# Tuning a minibinder against a Pseudonocardia STAS domain

The target, all or one domain of a STAS domain-containing protein from Pseudonocardia: MPPATPDPSPHDGDGLRFTDVSGVASRPGALARAPLSASEQLLRLCGDVDGPEATAFVDAGTDVLDGGADLVVDLRPVTFLGSRAISALLRVHHHAEASERRMRVVVDRSGHVVMRPLTLTHVDTTLNLVDAPDAPAAQP

The starting binder, 63 residues long: PSLYKKMLKRKEYSEEQQQILPLIDVILENKGKEVTEEQVEEAFKKFGDDFENVFEYIFEILQ

Predicted complex (target, then binder):
Amino acid sequence: MPPATPDPSPHDGDGLRFTDVSGVASRPGALARAPLSASEQLLRLCGDVDGPEATAFVDAGTDVLDGGADLVVDLRPVTFLGSRAISALLRVHHHAEASERRMRVVVDRSGHVVMRPLTLTHVDTTLNLVDAPDAPAAQP
Amino acid sequence: PSLYKKMLKRKEYSEEQQQILPLIDVILENKGKEVTEEQVEEAFKKFGDDFENVFEYIFEILQ
Repeated sequence: MPPATPDPSPHDGDGLRFTDVSGVASRPGALARAPLSASEQLLRLCGDVDGPEATAFVDAGTDVLDGGADLVVDLRPVTFLGSRAISALLRVHHHAEASERRMRVVVDRSGHVVMRPLTLTHVDTTLNLVDAPDAPAAQP
Repeated sequence: PSLYKKMLKRKEYSEEQQQILPLIDVILENKGKEVTEEQVEEAFKKFGDDFENVFEYIFEILQ
């Protein structure tokens, strides 16, 4: 008599539920996923985002895009954006282009935690950065 | 193996330099090109902790 499989993706009203993604001997980060509209899914990252968080993000991001939705990535709650996270952003961005989908990345342009590594690497010119999850993306 | 891991094994770098070295590997992986440890060292020598100019020097090498 096996028990019923638990719901893998509970959503609690308007709030986001973060799943901790443990890193080895590092500050943990977390990832949340929620629908943003009929055609867009939100992925929000918080905390210390590097290796394990980057892997979780790639898995979730490609799943969104392969499911036929556009992706909005919210980095505003990030406290550290590591190099593997930046590579993961690029990887999912290129996946979106290959899938003819859009990926928008929400940043706090007044802060340095996310913007400095993005500007140093010129990744800020590759990604479609926006100020809010519902803001219009730059048009091609 | 990654350039920053090889460099960290050979020398000590400032805490700020250690934080930005992995970002150089992001650039190299994305561009599919290489720079040498010596070229990165020359950028640090020329620009010190002015990492914006360190990275621009590296981008000019990759052109």

The site is largely helical, with the target's His122 in a loop. From the binder's second helix, Leu23, Val26, Ile27 and Asn30 cover target Ser83, Ile86, Leu90, Pro117 and Thr121. From its fourth, Glu52, Phe55, Glu56 and Phe59 meet target Leu120, Thr121 and His122. Below, residues numbered up to 63 are the binder's, and higher numbers are the target's.

All structures and binding changes here are computer predictions, not laboratory measurements. Each candidate is built on the baseline, the best design so far, and compared with it.

## 1. P22G/E29H

Problem: Pro22 and Glu29 only graze target Ser83 and Ser87, respectively. What happens with glycine and histidine in their places?

Solution: Predicted affinity is much lower, and no reliable pose emerges. Glycine may loosen the helix, or histidine may fit poorly, but the pair cannot be separated.

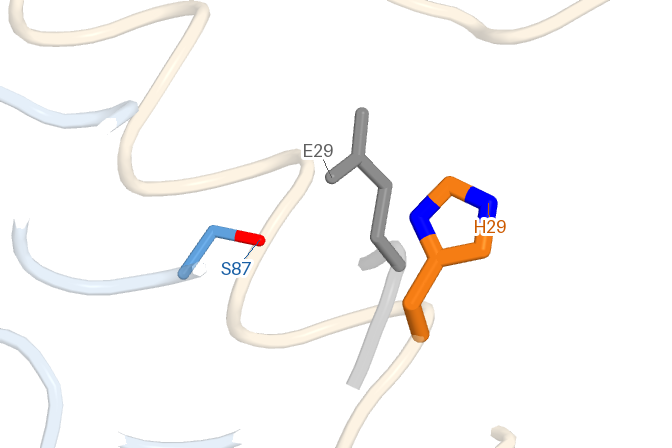
E29H beside target Ser87, with the old side chain gray, the new one orange and target residues blue. The close-ups each come from a single predicted structure, whose polar contacts are dashed; a bond that most other predictions lack is treated as absent in the text.

## 2. F55M

Problem: Phe55 rests on target Leu120. How does flexible methionine compare?

Solution: Predicted binding is far weaker, with the binder's placement uncertain. In these surroundings, the ring may supply shape that methionine lacks.

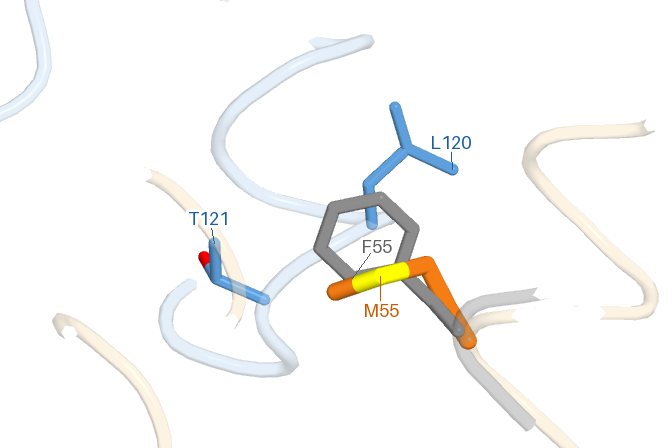
F55M with target Leu120 and Thr121.

## 3. F55W

Problem: What if Phe55, lying against target Leu120, grows into tryptophan?

Solution: The predicted effect is strongly negative, again without a dependable pose. The larger ring may not fit, so being hydrophobic seems insufficient here.

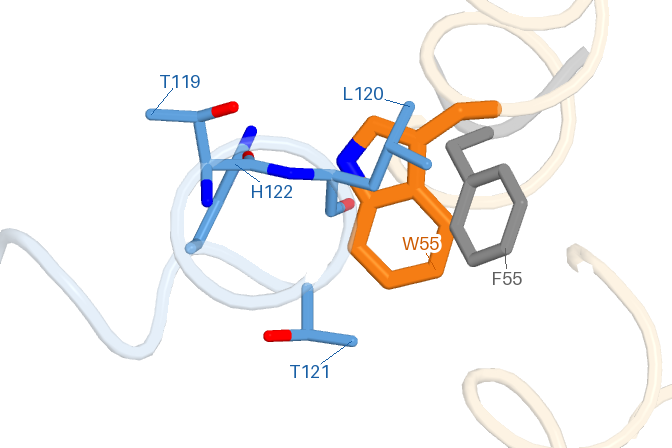
F55W, laid onto the earlier design's pose, with target Leu120, Thr121 and His122.

## 4. I27L

Problem: Ile27 contacts target Thr121. What does its isomer leucine do?

Solution: Predicted affinity is much higher, and I27L becomes the baseline. Leu27 reaches His122 as well as Thr121, and binder Asn30 gains a hydrogen bond to the Thr121 backbone. Leucine branches farther from the main chain, which probably lets the helix settle against this turn of the target.

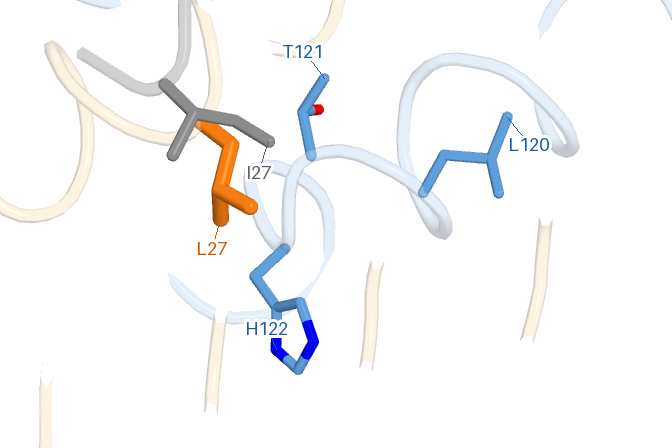
I27L with target Leu120, Thr121 and His122.

## 5. E56Y

Problem: Glu56 hydrogen-bonds to target His122. How does tyrosine fare there?

Solution: The candidate scores far below the baseline. Tyr56 makes no lasting target contact, and Glu29 stops packing against Ser87. The carboxylate is likely a better partner for the histidine.

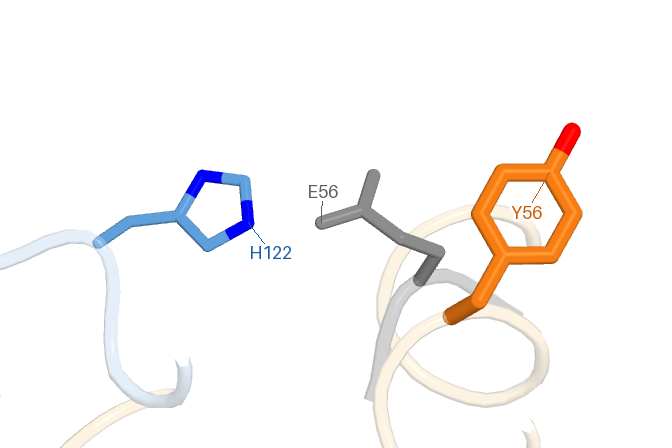
E56Y beside target His122.

## 6. N30L/F51A

Problem: Asn30 now touches target Leu90 and Val123 and hydrogen-bonds to Thr126 and the backbone of Thr121 and His122. Phe51 just brushes Arg116 and Leu120. What do leucine and alanine bring?

Solution: Predicted binding is weaker. Leu30 nestles among Leu90, His122, Val123 and Thr126, Ala51 meets Leu120, and Glu16 gains a salt bridge to Arg116. However, position 30 loses its hydrogen bonds, and Leu27 and Glu29 lose packing. The missing amide is a plausible cause, though two residues change.

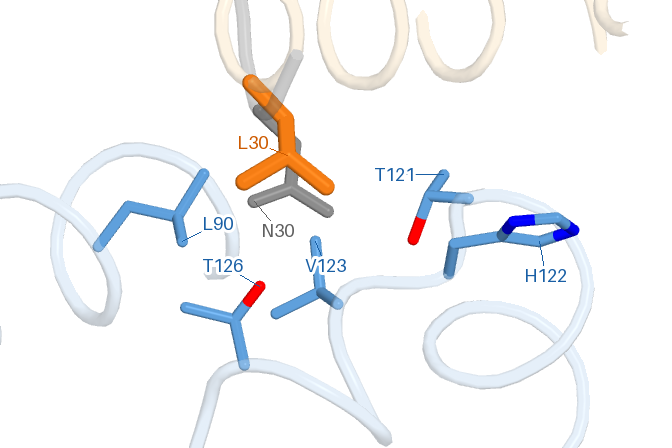
N30L with target Leu90, Thr121, His122, Val123 and Thr126.

## 7. N30M

Problem: Asn30 both packs and hydrogen-bonds around target residues 121 to 126. What follows from methionine alone?

Solution: Predicted affinity is far lower, and the pose is unreliable. Methionine cannot reproduce the amide's bonding, which may be what positions the helix.

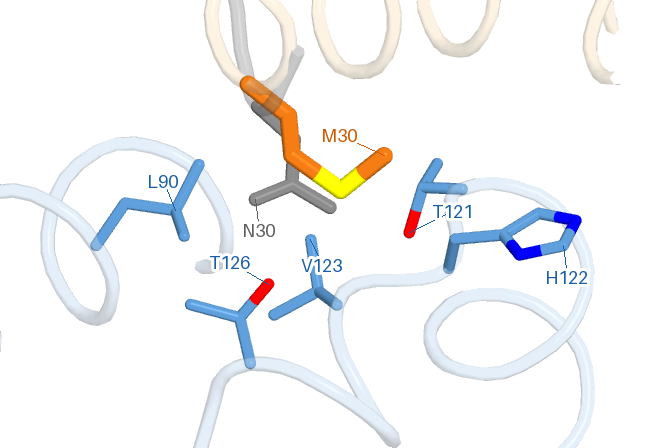
N30M, laid onto the earlier design's pose, with target Leu90, Thr121, His122, Val123 and Thr126.

## 8. L27Y/E56Q

Problem: Leu27 lies on target Thr121 and His122, and Glu56 bonds to His122. How do tyrosine and glutamine compare?

Solution: The predicted effect is large and negative. Tyr27 touches the same residues, while Gln56 has no stable target contact. Losing the glutamate's bond would fit candidate 5, but tyrosine's bulk may also matter.

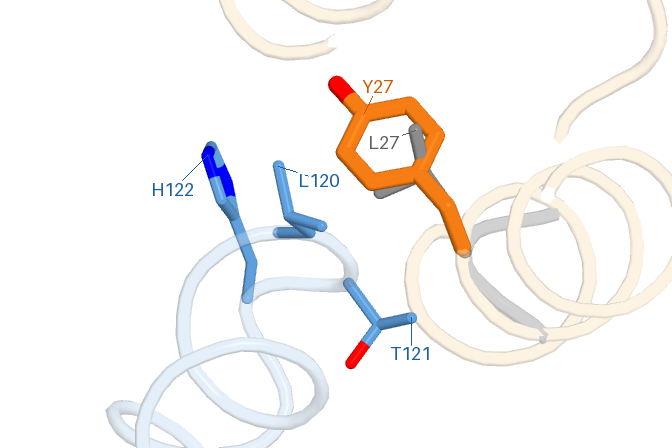
L27Y with target Leu120, Thr121 and His122.

## 9. F51A/F55M

Problem: Phe51 skims target Arg116 and Leu120, and Phe55 sits on Leu120. What if both rings go?

Solution: Predicted binding is stronger, so both mutations join I27L in the baseline. Met55 spans Leu120 and Thr121, Ala51 stays marginal, and Leu23 loses its packing on Ser83 and Pro117.

F55M alone scores far below the starting design, so context evidently matters. Ala51, one helical turn away, may give methionine room, or Leu27 may steady the pose. Neither mutation can take sole credit.

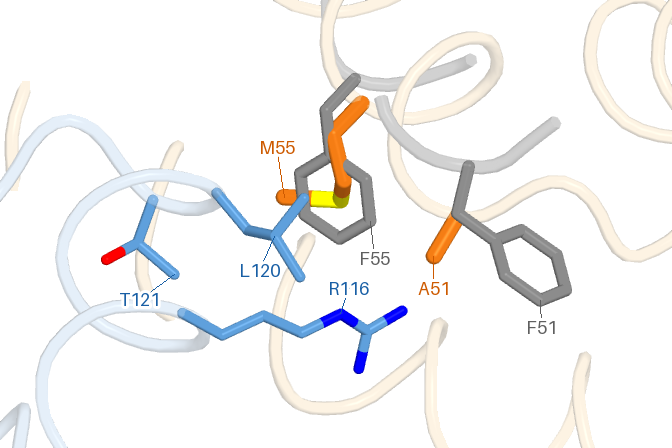
F55M and F51A with target Arg116, Leu120 and Thr121.

## 10. N30L/F59L

Problem: Asn30 bonds to target Thr126 and the nearby backbone, while Phe59 leans on His122. What does leucine do at both positions?

Solution: This candidate scores well below the baseline. Leu59 still meets His122, and Leu30 packs without hydrogen bonds. Leu27 slips off His122, and Glu29 loses packing on Ser87 and Leu90. The resemblance to candidate 6 points toward position 30, without clearing F59L.

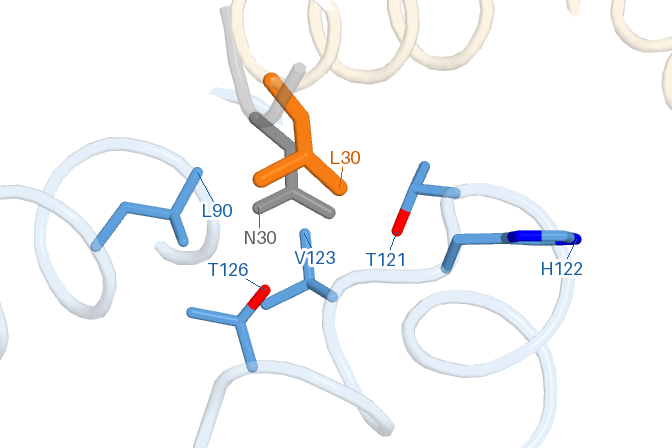
N30L with target Leu90, Thr121, His122, Val123 and Thr126.

## 11. N30T/F59A

Problem: What if threonine replaces the hydrogen-bonding Asn30, and alanine replaces Phe59 against target His122?

Solution: Predicted affinity is lower. Thr30 keeps the bond to the Thr121 backbone but not those to His122 and Thr126. Ala59 hardly reaches His122, although Lys31 now bonds to it. A small hydroxyl seems to do only part of the amide's job, and the lost ring may add to the cost.

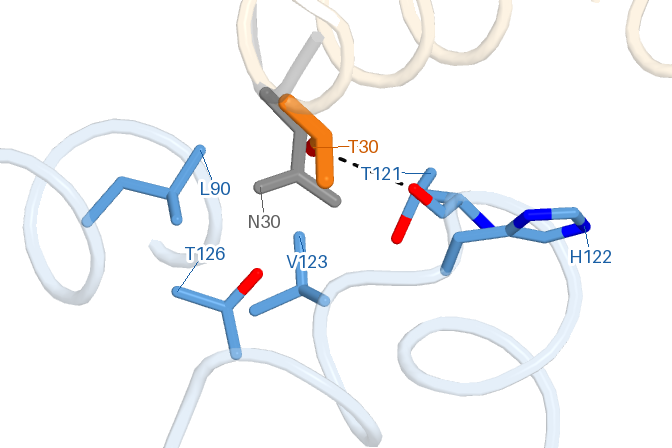
N30T with target Leu90, Thr121, His122, Val123 and Thr126.

## 12. N30M

Problem: With Ala51 and Met55 in place, Asn30 retains its bonds to target Thr121, His122 and Thr126. How does methionine fare now?

Solution: Predicted binding is much weaker. Met30 touches Leu90, His122 and Val123 without hydrogen bonding. Leu23 and Ala51 gain packing on Leu120, while Leu27 and Glu29 lose some. With this mutation isolated, it appears that nonpolar contact cannot replace the amide's bonds.

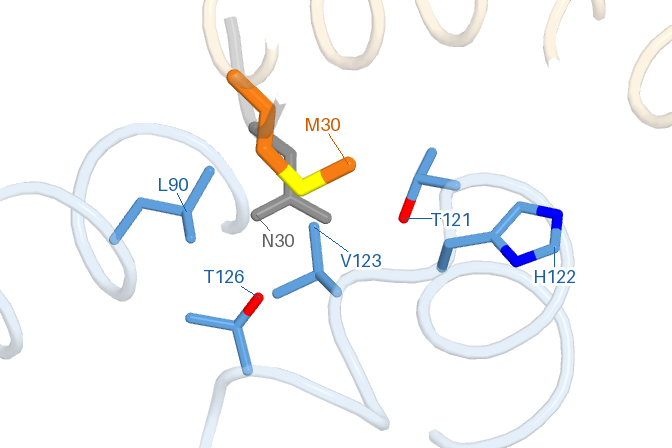
N30M among target Leu90, Thr121, His122, Val123 and Thr126.

## 13. F59Y/I61L

Problem: Phe59 contacts target His122, and Ile61 has no regular target partner. What comes of tyrosine and leucine?

Solution: Predicted affinity is essentially unchanged, and the baseline stays. Tyr59 still rests on His122, and Leu61 remains out of contact. Keeping the ring probably preserves the interaction, with no evident benefit from the hydroxyl.

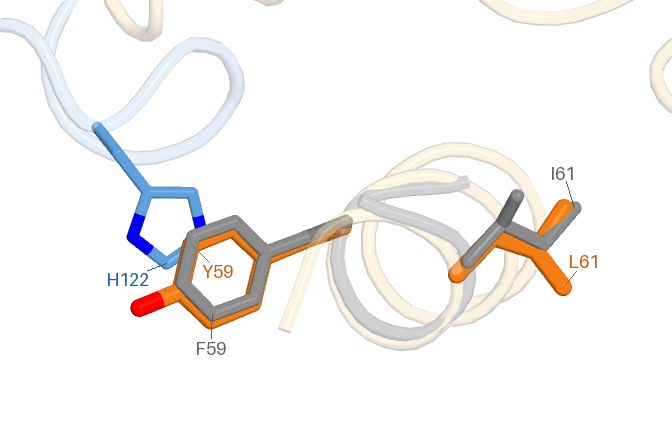
F59Y and I61L, with target His122.

## 14. L23I/F59M

Problem: Leu23 touches target Thr121, and Phe59 touches His122. How do isoleucine and methionine compare?

Solution: The predicted effect is sharply negative, and no trustworthy pose is found. Altered branching at 23 or the missing ring at 59 could be responsible, but there are no contacts to decide between them.

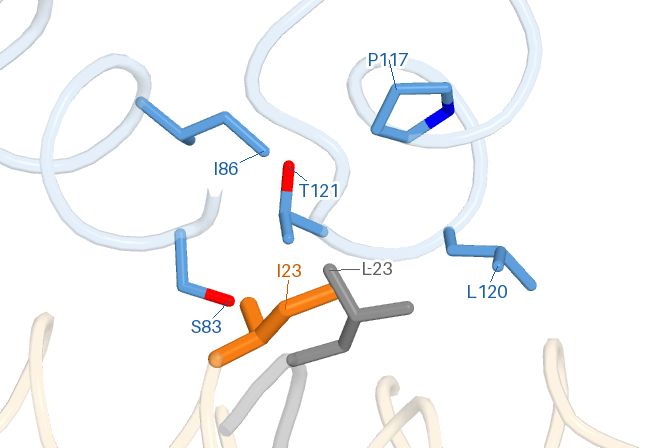
L23I with target Ser83, Ile86, Pro117, Leu120 and Thr121.

## 15. P22Y/E29W

Problem: Pro22 grazes target Ser83, while Glu29 now hydrogen-bonds to Ser87 and packs against it and Leu90. What do two aromatics do?

Solution: The candidate scores below the baseline. Tyr22 remains peripheral. Trp29 covers Ser87, Leu90 and Arg91 but lacks the hydrogen bond, and Met55 leaves Thr121. The added bulk may shift the binder slightly.

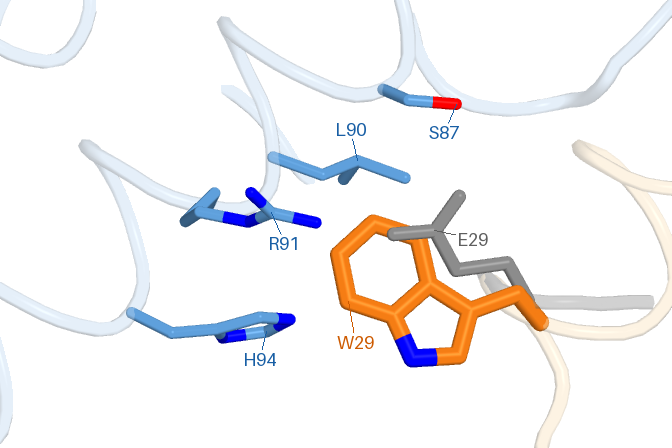
E29W with target Ser87, Leu90, Arg91 and His94.

## 16. N30D

Problem: Asn30 bonds to target Thr126 and the backbone of Thr121 and His122. What about aspartate, similar in shape but charged?

Solution: Predicted affinity is far lower. Asp30 keeps the Thr126 bond but loses the backbone bonds, and Glu29 loses its packing. Aspartate cannot donate hydrogen bonds to backbone carbonyls as asparagine can, and burying its charge is probably costly too.

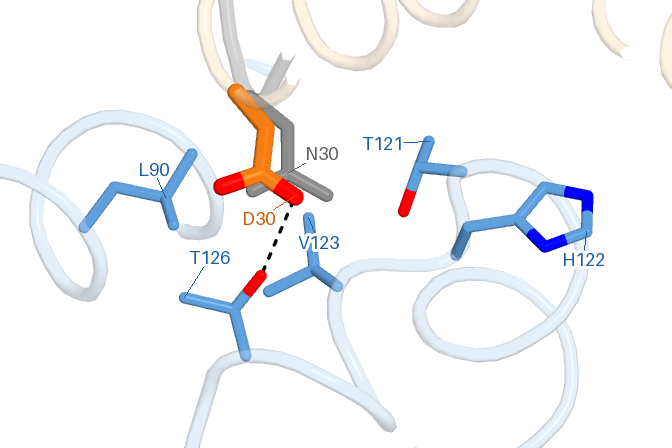
N30D with target Leu90, Thr121, His122, Val123 and Thr126.

## 17. P22G/K31M

Problem: Pro22 lightly touches target Ser83, as Lys31 does His122 and Thr125. What happens with glycine and methionine?

Solution: The predicted effect is about neutral, and neither mutation is kept. Gly22 stays marginal and Met31 has no steady partner, while Glu29 and Met55 shed some packing. Both positions seem tolerant. That casts suspicion on E29H in candidate 1, although the baseline there differs.

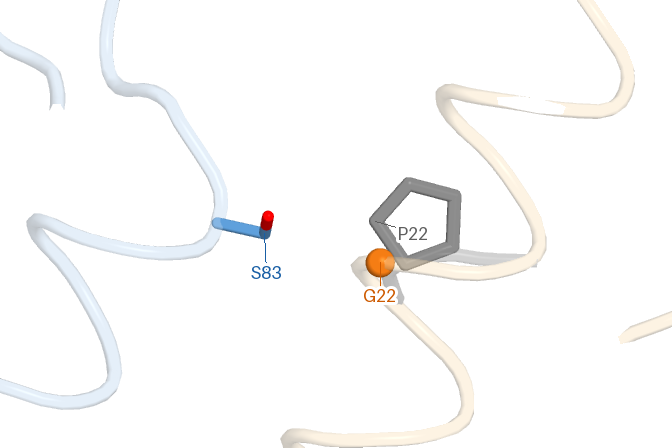
P22G beside target Ser83.

## 18. L23M/N30D

Problem: Leu23 rests on target Thr121, whose backbone bonds to Asn30. How does methionine at 23 combine with aspartate at 30?

Solution: Predicted binding is much weaker. Met23 adds contact with Leu120, but Asp30 again lacks the backbone bonds, and Leu27 and Glu29 lose packing. N30D alone has a similarly large predicted cost, so little can be inferred about Met23.

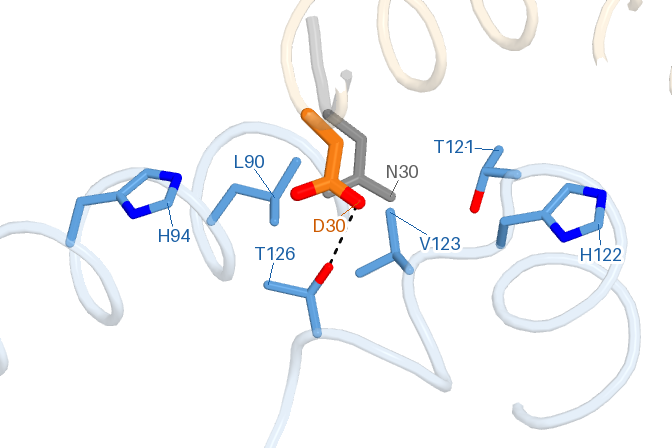
N30D with target Leu90, His94, Thr121, His122, Val123 and Thr126.

## 19. E29R/F59L

Problem: Glu29 bonds to target Ser87 and packs against it and Leu90, while Phe59 meets His122. What do arginine and leucine change?

Solution: Predicted affinity is lower. Arg29 keeps the hydrogen bond but not the packing, Leu59 still touches His122, and Lys31 gains a bond to His122. A positive charge near target Arg91 may be unfavorable, or the lost ring may be responsible.

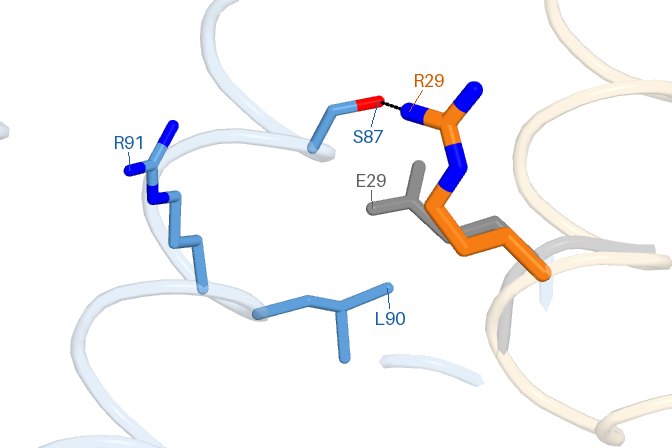
E29R with target Ser87, Leu90 and Arg91.

## The resulting design

The best design is candidate 9, carrying I27L/F51A/F55M. It has a confidently modelled interface and much higher predicted affinity than the start.

Its sequence: PSLYKKMLKRKEYSEEQQQILPLIDVLLENKGKEVTEEQVEEAFKKFGDDAENVMEYIFEILQ

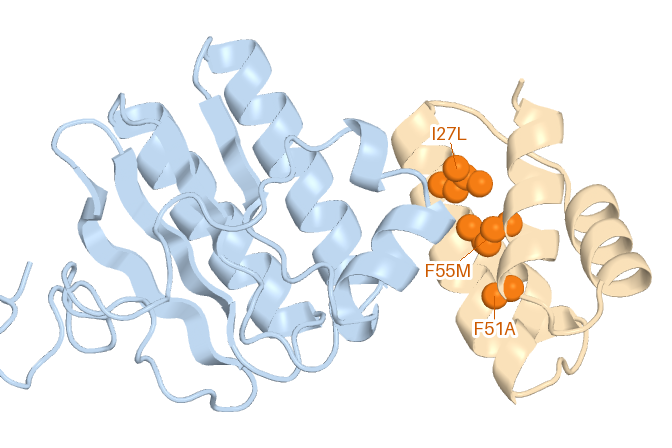
The whole final complex, with the target pale blue, the binder pale orange and side chains that differ from the start as orange spheres.

## What this target wants

The predictions favor a close fit around target residues 120 to 126. The clearest preference is for asparagine at binder position 30, whose neutral amide bonds to Thr126 and the backbone of Thr121 and His122. Every candidate replacing it scores lower, whether with a nonpolar, acidic or smaller polar residue.

Around it, the predictions favor well-shaped hydrophobic side chains: leucine rather than isoleucine at 27, against Thr121 and His122, and methionine at 55, against Leu120 and Thr121, when accompanied by Ala51 and Leu27. Leu23 and Val26 also pack on Thr121, and Glu52 forms a salt bridge with Arg116, though Val26 and Glu52 are never varied.

Glutamate appears best kept at 56, where it can bond to His122, and at 29, beside Ser87. Phenylalanine or tyrosine suits 59. The evidence at 29 and 59 comes only from paired mutations, as does the apparent tolerance at 22, 31 and 61.

The predictions argue against tryptophan at 55, tyrosine at 56 and, above all, trading the hydrogen bonds of Asn30 for nonpolar packing.